Engineer: A helix phenylalanine, surrounded by nonpolar binder side chains, marks this site on a thiamine-binding protein domain-containing protein from Euryarchaeota.

The target sequence: MIVAEFSMVPMGSGTSAGDYIKAIHHILGEAEVNFIPGPMSTAVEGKSLQELFDLMEKANDKLVQMGVKRIITTIRIDMRLDKEISMQSKLSRVRSDSN

The starting minibinder, 90 residues long: GREEYYRFTYKRVGGVERLSFEYSEEELPPLLSPEANLVFDIDYYGDRISDEDVLEAYRAFLEFVRRLARKYPDNPLVDVAELRIRKRRQ

Backbone model:
Amino acid sequence: MIVAEFSMVPMGSGTSAGDYIKAIHHILGEAEVNFIPGPMSTAVEGKSLQELFDLMEKANDKLVQMGVKRIITTIRIDMRLDKEISMQSKLSRVRSDSN
Amino acid sequence: GREEYYRFTYKRVGGVERLSFEYSEEELPPLLSPEANLVFDIDYYGDRISDEDVLEAYRAFLEFVRRLARKYPDNPLVDVAELRIRKRRQ
């Protein structure tokens, strides 16, 4: 599992930010991805970076259909949650082998 | 530990794709190319983030940009796309 926080800021459109946010949340809901909407960003749980980029592609596609020509997407990924589980498992094996 | 910065740029000029790459152990210049219309800014946070993690992000970004560029060949959204990765170490 990867935990990410993302925001998408569309530029140069007459459509309000609220309409874009609703469209994005609809896409996340349809994908049945765990997400927590916030005022500045949305927290998302994904199985992989590829899944997160696939979701962002769907969101960007929708924004293009709504007339957006520039999108700033910021993603902050906490790899410690995913890596800590994997690293803890690997560290346990290394300590066992070293002893 | 030091911070590592990666910048990958996709540019499409007359249907021709140009890919470029920049790496630095110092802070990169101001965040955005003024010409980039699609920007991904990824801040990796962890103890053992590998070059493989960076490559995974780049592959996903490139596949994503290429799919949008094929679907919307005339939309300027993907004329210049940028992936920026900040990788932090212990």

How do they meet?

Analyst: All structures and outcomes here are computed predictions, and real binding may differ. The binder's third strand pairs with the target strand from I71 to M79 through backbone hydrogen bonds, and its first helix lies against a target helix. Binder F40, I42, A60 and F61 gather around that phenylalanine, target F53. Each mutant is compared with the baseline, the best design so far.

Engineer: Is Y45->D, in the binder's pairing strand, an improvement or a regression?

Analyst: A predicted regression, so Y45 stays. Its backbone bonds to target I77 and M79. The aspartate loses the M79 bond and sits near target D78, where like charges may repel. Binder I49 also leaves M79.

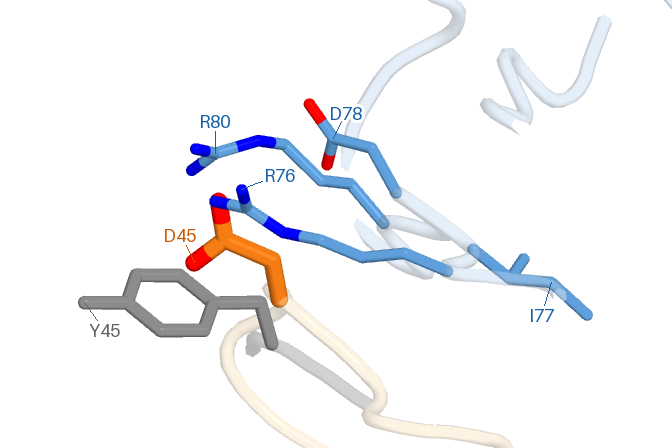
Y45->D, with the old side chain gray, the new one orange, and target R76, I77, D78 and R80 blue. Each close-up shows one of several predicted models, with close polar atoms joined by dashes; the text counts only contacts that most of the models share.

Engineer: Will the target be bound less tightly after D47->H, in the following loop?

Analyst: Yes, less tightly, by prediction. The aspartate has no lasting contact, while histidine touches target M79 and bonds to its backbone. However, binder Y45 and I49 lose their hold on M79, and binder E56 leaves target L49, which may outweigh the gain.

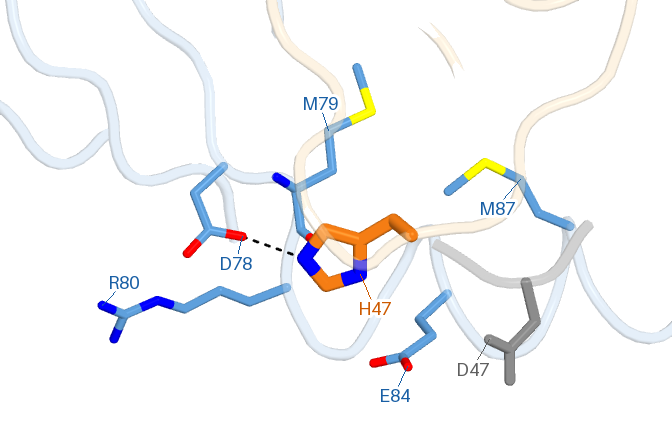
D47->H near target D78, M79 and R80, with the old binder overlaid on the new pose.

Engineer: What does I42->N, in the strand, do to complex formation?

Analyst: It is predicted to be strongly disfavoured. The isoleucine rests against target F53 and I77, and the mutant cannot be placed reliably. A polar amide probably suits that greasy patch poorly.

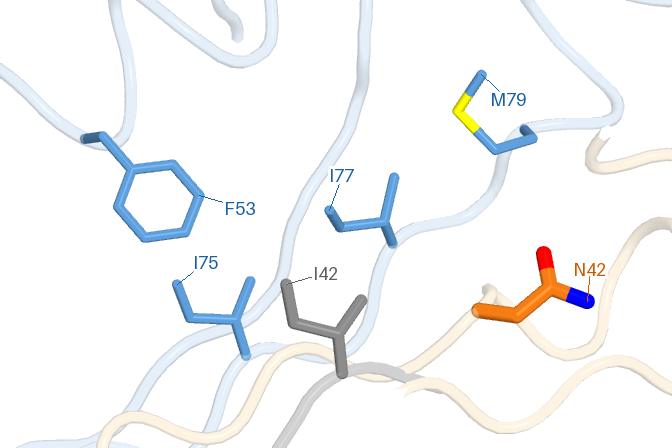
I42->N laid onto the earlier pose, beside target F53, I75, I77 and M79.

Engineer: Good or bad for binding: A36->P, in the loop before the strand?

Analyst: Neither, as modelled, so alanine stays. Proline gives up the backbone bond to target R70, and the pose shifts. Binder N37 and V39 release target I71 and gain backbone bonds to target T73 and I75, respectively, apparently an even trade.

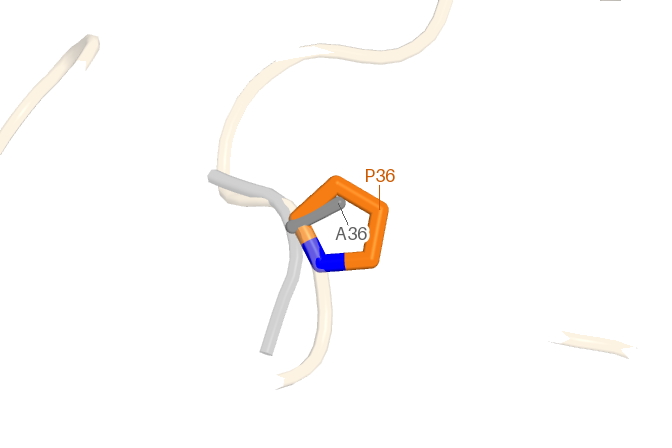
A36->P, with the old binder overlaid on the new pose and no target residue near enough to draw.

Engineer: Does the loop edit G46->E improve on the baseline or fall behind it?

Analyst: It is predicted to fall behind. Glycine only grazes target R80. Glutamate forms a salt bridge with it but also presses against negatively charged target D82, and the backbone pairing with target I71 is lost. Repulsion or the loss of glycine's flexibility could be responsible.

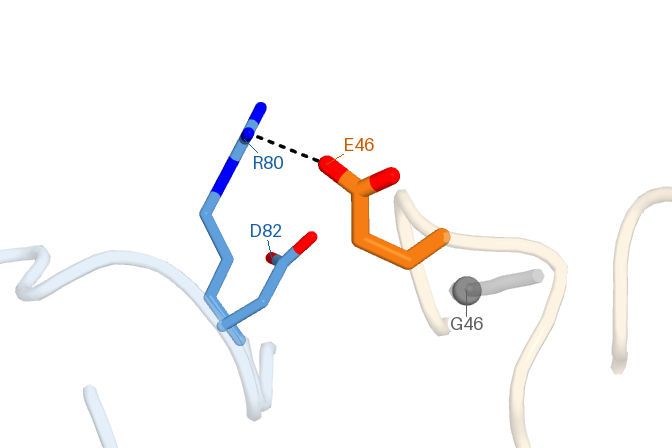
G46->E with target R80 and D82.

Engineer: Does A60->T, in the binder's helix, loosen binding?

Analyst: No, it should be about equally tight. Either side chain meets target F53, so there seems to be room for threonine without any benefit. Binder K71 stops packing against target D61. The starting design remains the baseline.

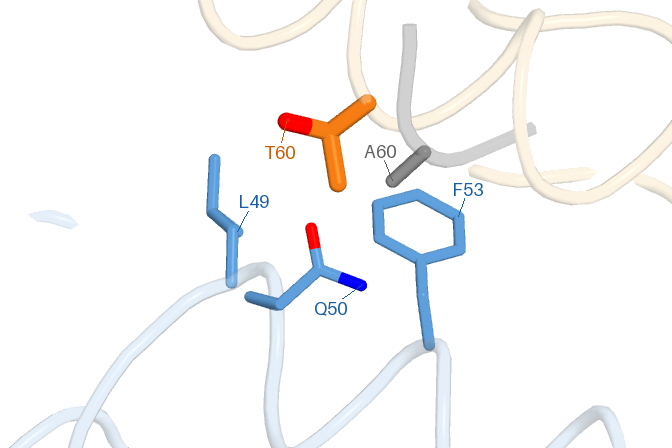
A60->T beside target L49, Q50 and F53.

Engineer: What is the forecast for the complex with N75->L, in the loop after that helix?

Analyst: Its formation is predicted to be strongly favoured, and this mutant becomes the baseline. Asparagine only brushes target V64 and V68, whereas leucine settles against target V64 and K69. It plausibly buries nonpolar surface that an amide covers poorly.

The pose also shifts, moving the strand pairing two residues along the target. Binder N37 now bonds to target T73 and binder V39 gains target I75, both leaving I71. Binder L38 meets target T73, and binder A36 releases target R70. A similar slide accompanies A36->P without benefit, so the slide alone probably does not explain the gain.

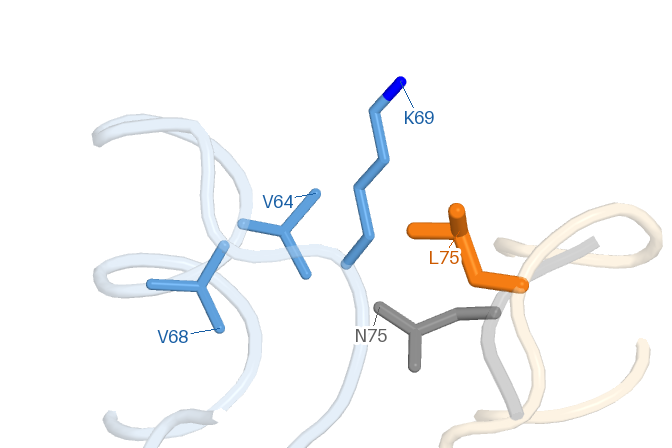
N75->L near target V64, V68 and K69, with the old binder overlaid on the new pose.

Engineer: Is F64->Y, in the helix, good or bad for binding?

Analyst: Neither, in the prediction. Both rings lie against target F53, M56 and E57. The hydroxyl adds a hydrogen bond to target N60, while binder L77 loses target V64. The new bond may only repay the cost of taking the hydroxyl out of water.

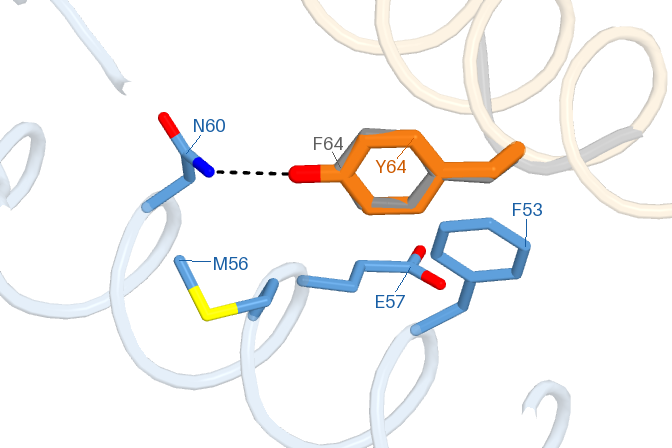
F64->Y among target F53, M56, E57 and N60.

Engineer: On this baseline, is Y45->D an improvement or a regression?

Analyst: Neither; it is predicted to perform on par. In the shifted pairing, tyrosine makes backbone bonds to target M79 and L81 and leans on target R80. Aspartate keeps all but the L81 bond. Lying against arginine, without the earlier close approach to target D78, may be why its charge is now tolerated.

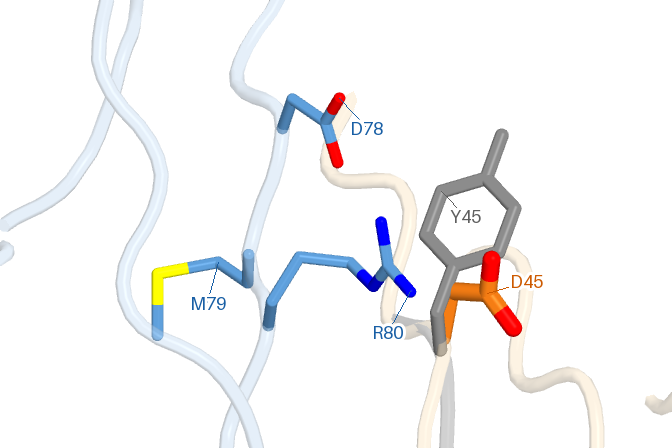
Y45->D beside target D78, M79 and R80.

Engineer: Will the target be held less tightly after N37->R, just before the strand?

Analyst: Yes, weaker binding is expected. The backbone bond to target T73 survives, but arginine brings a positive charge near target R70, a likely source of repulsion. Binder L77 also loses touch with target V64.

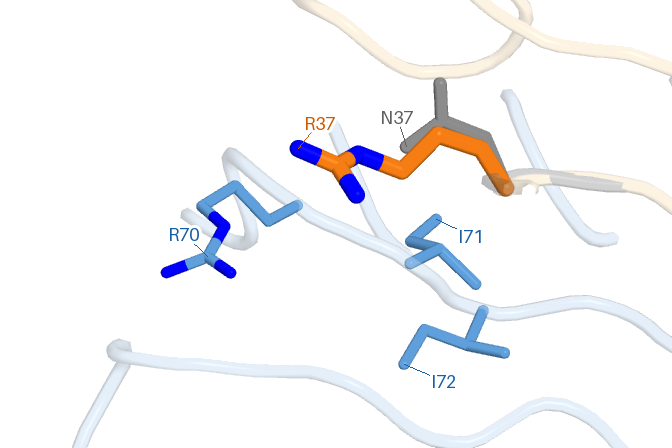
N37->R near target R70, I71 and I72.

Engineer: How does the helix edit D53->W affect complex formation?

Analyst: It is predicted to leave it about unchanged. Aspartate touches target L81, while tryptophan reaches target L49 and M79 instead. Those nonpolar partners look suitable, and the contacts do not explain the lack of gain.

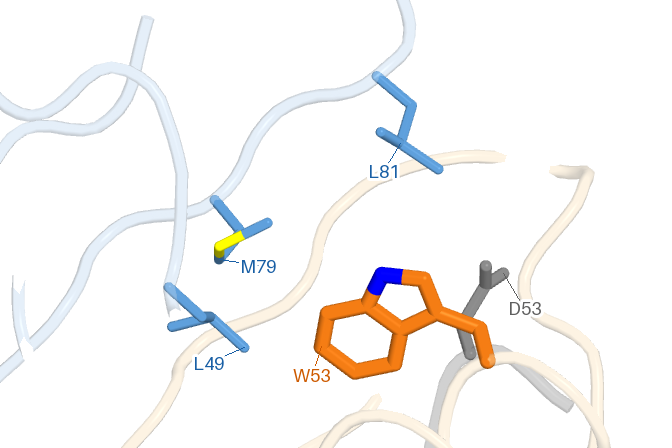
D53->W with target L49, M79 and L81.

Engineer: Good or bad: L77->F, in the loop after the helix?

Analyst: Neither good nor bad for predicted binding. Leucine already covers target V64 and I71. Phenylalanine keeps those and adds target N60, K69 and R70, while binder Y45 picks up target D78. The added partners are polar, so touching them may be worth little.

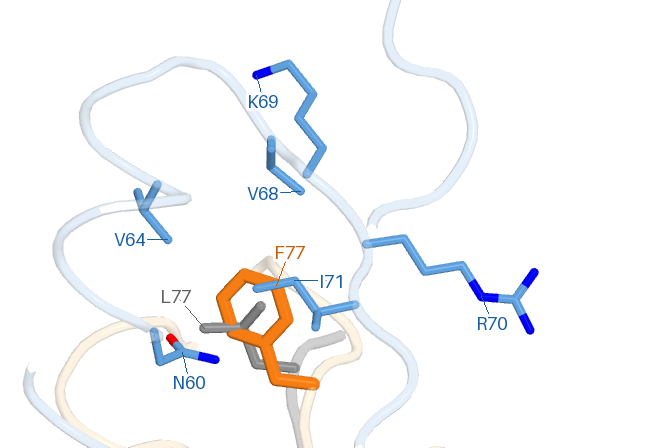
L77->F among target N60, V64, K69, R70 and I71.

Engineer: Is D41->E, in the strand, a step forward or back?

Analyst: Neither; the mutant is computed to be level with the baseline. Both acids bond through their backbone to target I75 and I77 and rest against target R76. Binder Y45 again gains target D78, but the longer side chain leaves the pairing as it is.

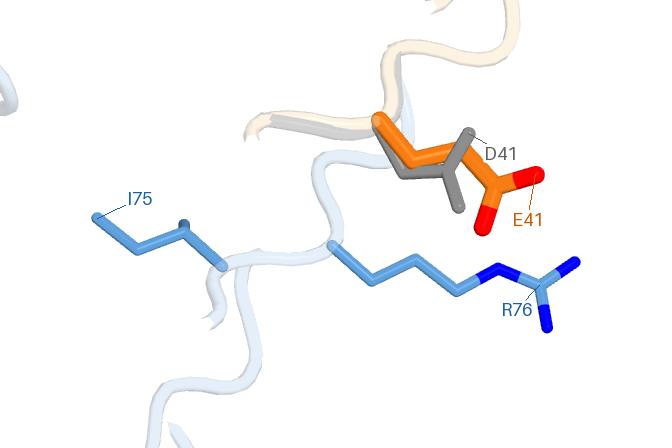
D41->E beside target I75 and R76, with the old binder overlaid on the new pose.

Engineer: Does Y44->F, further along the strand, weaken binding?

Analyst: No, it is expected to be about as tight. Either ring sits against target M79 and L81, suggesting that the hydroxyl contributes little. The baseline still carries only N75->L.

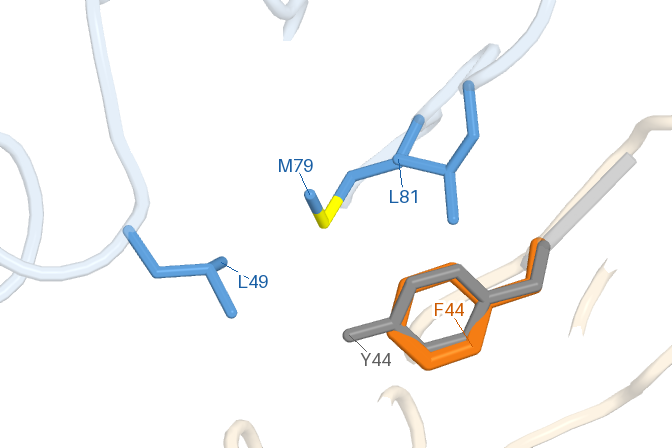
Y44->F with target L49, M79 and L81.

Engineer: And what does Y44->L do to complex formation?

Analyst: It is predicted to be favoured, and the edit joins the baseline. Tyrosine touches target M79 and L81, while leucine here keeps only M79, and binder D43 comes near the like charge of target D78. Those contacts do not explain the gain. Since phenylalanine makes no difference, a smaller, nonaromatic shape may fit better.

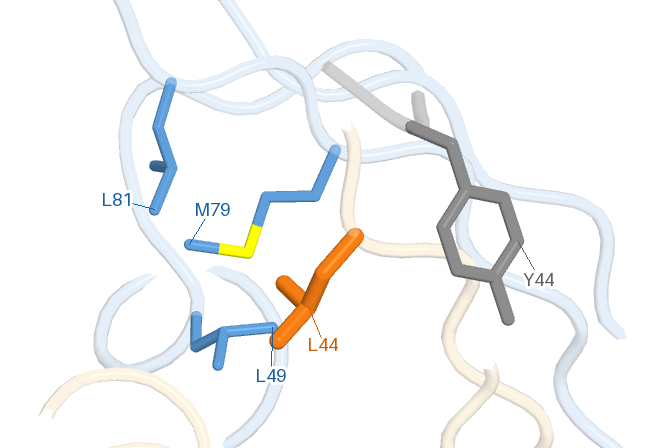
Y44->L with target L49, M79 and L81.

Engineer: Is the strand edit D41->W good or bad?

Analyst: Neither, as modelled. Tryptophan preserves the backbone bonds to target I75 and I77 and the contact with R76, and adds target T74. Binder D43 is no longer close to target D78. With aspartate, glutamate and tryptophan all comparable, this position seems to work mainly through its backbone.

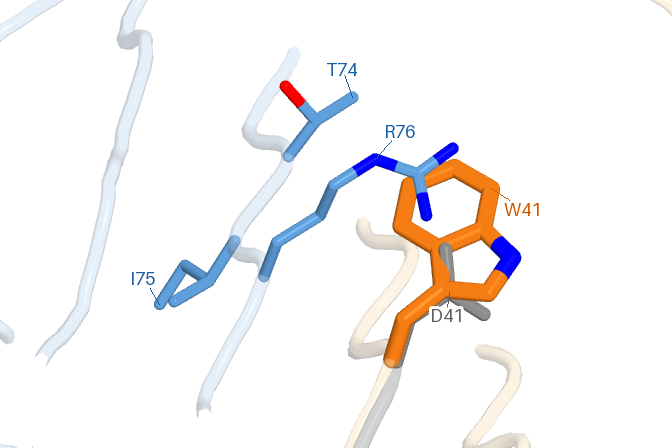
D41->W beside target T74, I75 and R76.

Engineer: Is the neighbouring edit F40->V an improvement or a regression?

Analyst: A predicted improvement, and it is carried forward. Valine touches target F53 and I75, just as phenylalanine does. Binder F61 now reaches target F53, binder R67 lies against target E57, and binder D43 is clear of target D78. The smaller side chain may let the helix settle closer, and valine's branched shape generally suits strands.

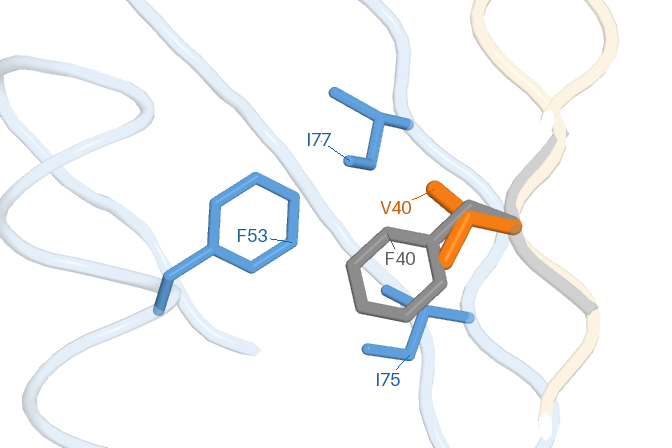
F40->V near target F53, I75 and I77, with the old binder overlaid on the new pose.

Engineer: With that valine in place, is the target bound less tightly after F64->Y?

Analyst: No, about equally tightly, by prediction, so phenylalanine stays. Tyrosine again keeps target F53, M56 and E57 and adds a hydrogen bond to target N60. On both baselines, the ring appears to do the useful work.

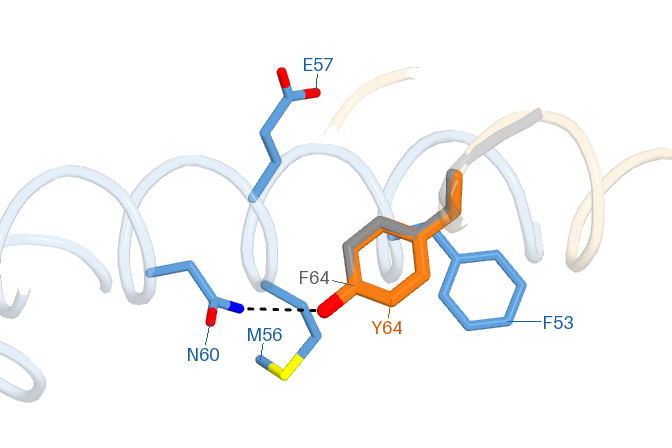
F64->Y with target F53, M56, E57 and N60.

Engineer: What do you predict for the complex after E63->S, also in the helix?

Analyst: Its formation should be essentially unaffected, and the edit is not kept. Glutamate only skims target Q50 and serine makes no lasting contact, so there is probably little to lose.

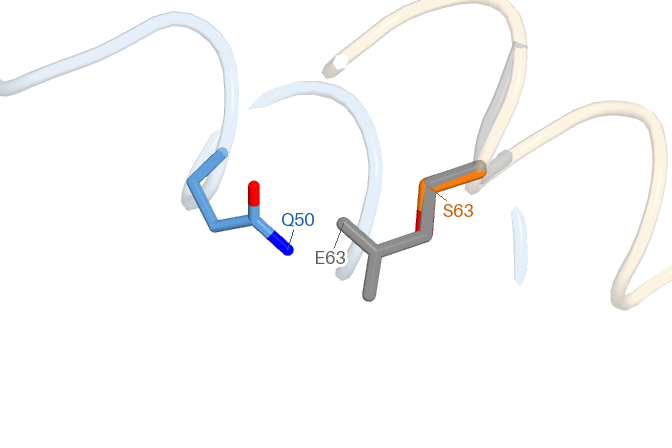
E63->S near target Q50.

Engineer: Which design comes out best overall?

Analyst: The one combining F40->V, Y44->L and N75->L. It is predicted to bind far better than the start, and its interface is modelled with confidence.

Its sequence: GREEYYRFTYKRVGGVERLSFEYSEEELPPLLSPEANLVVDIDLYGDRISDEDVLEAYRAFLEFVRRLARKYPDLPLVDVAELRIRKRRQ

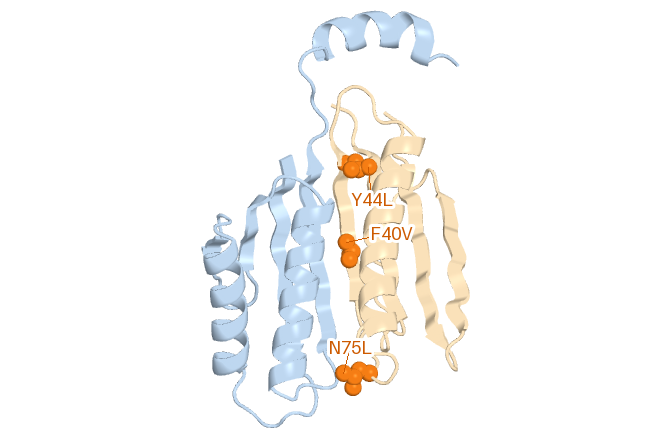
The final complex, with the target pale blue, the binder pale orange and side chains that differ from the start as orange spheres.

Engineer: So what does this target want from a binder?

Analyst: The predictions favour a strand, binder positions 37 to 45, whose backbone pairs with target T73 through L81. Its packing face does best with medium-sized nonpolar side chains: V40 against target F53 and I75, I42 against target L49 and I77, and L44 against target M79 and, in the final model, L81. At binder positions 40 and 44, these are preferred to the aromatic rings tried.

Alongside, binder A60, F61 and F64 enclose target F53, while binder R67 and K71 form salt bridges along the target's acidic stretch of D54, E57 and D61, though no edit tests those bridges. The largest predicted gain comes with leucine at binder position 75, against target V64 and K69.

The predictions argue against a polar residue like asparagine at binder position 42 and a positive charge near target R70. In the starting pose, they also disfavour new acids near target D78 or D82, and histidine at binder position 47. Extra bulk or an added hydrogen bond is no assurance of a gain. What they favour most is well-fitted nonpolar contact around an intact strand pairing.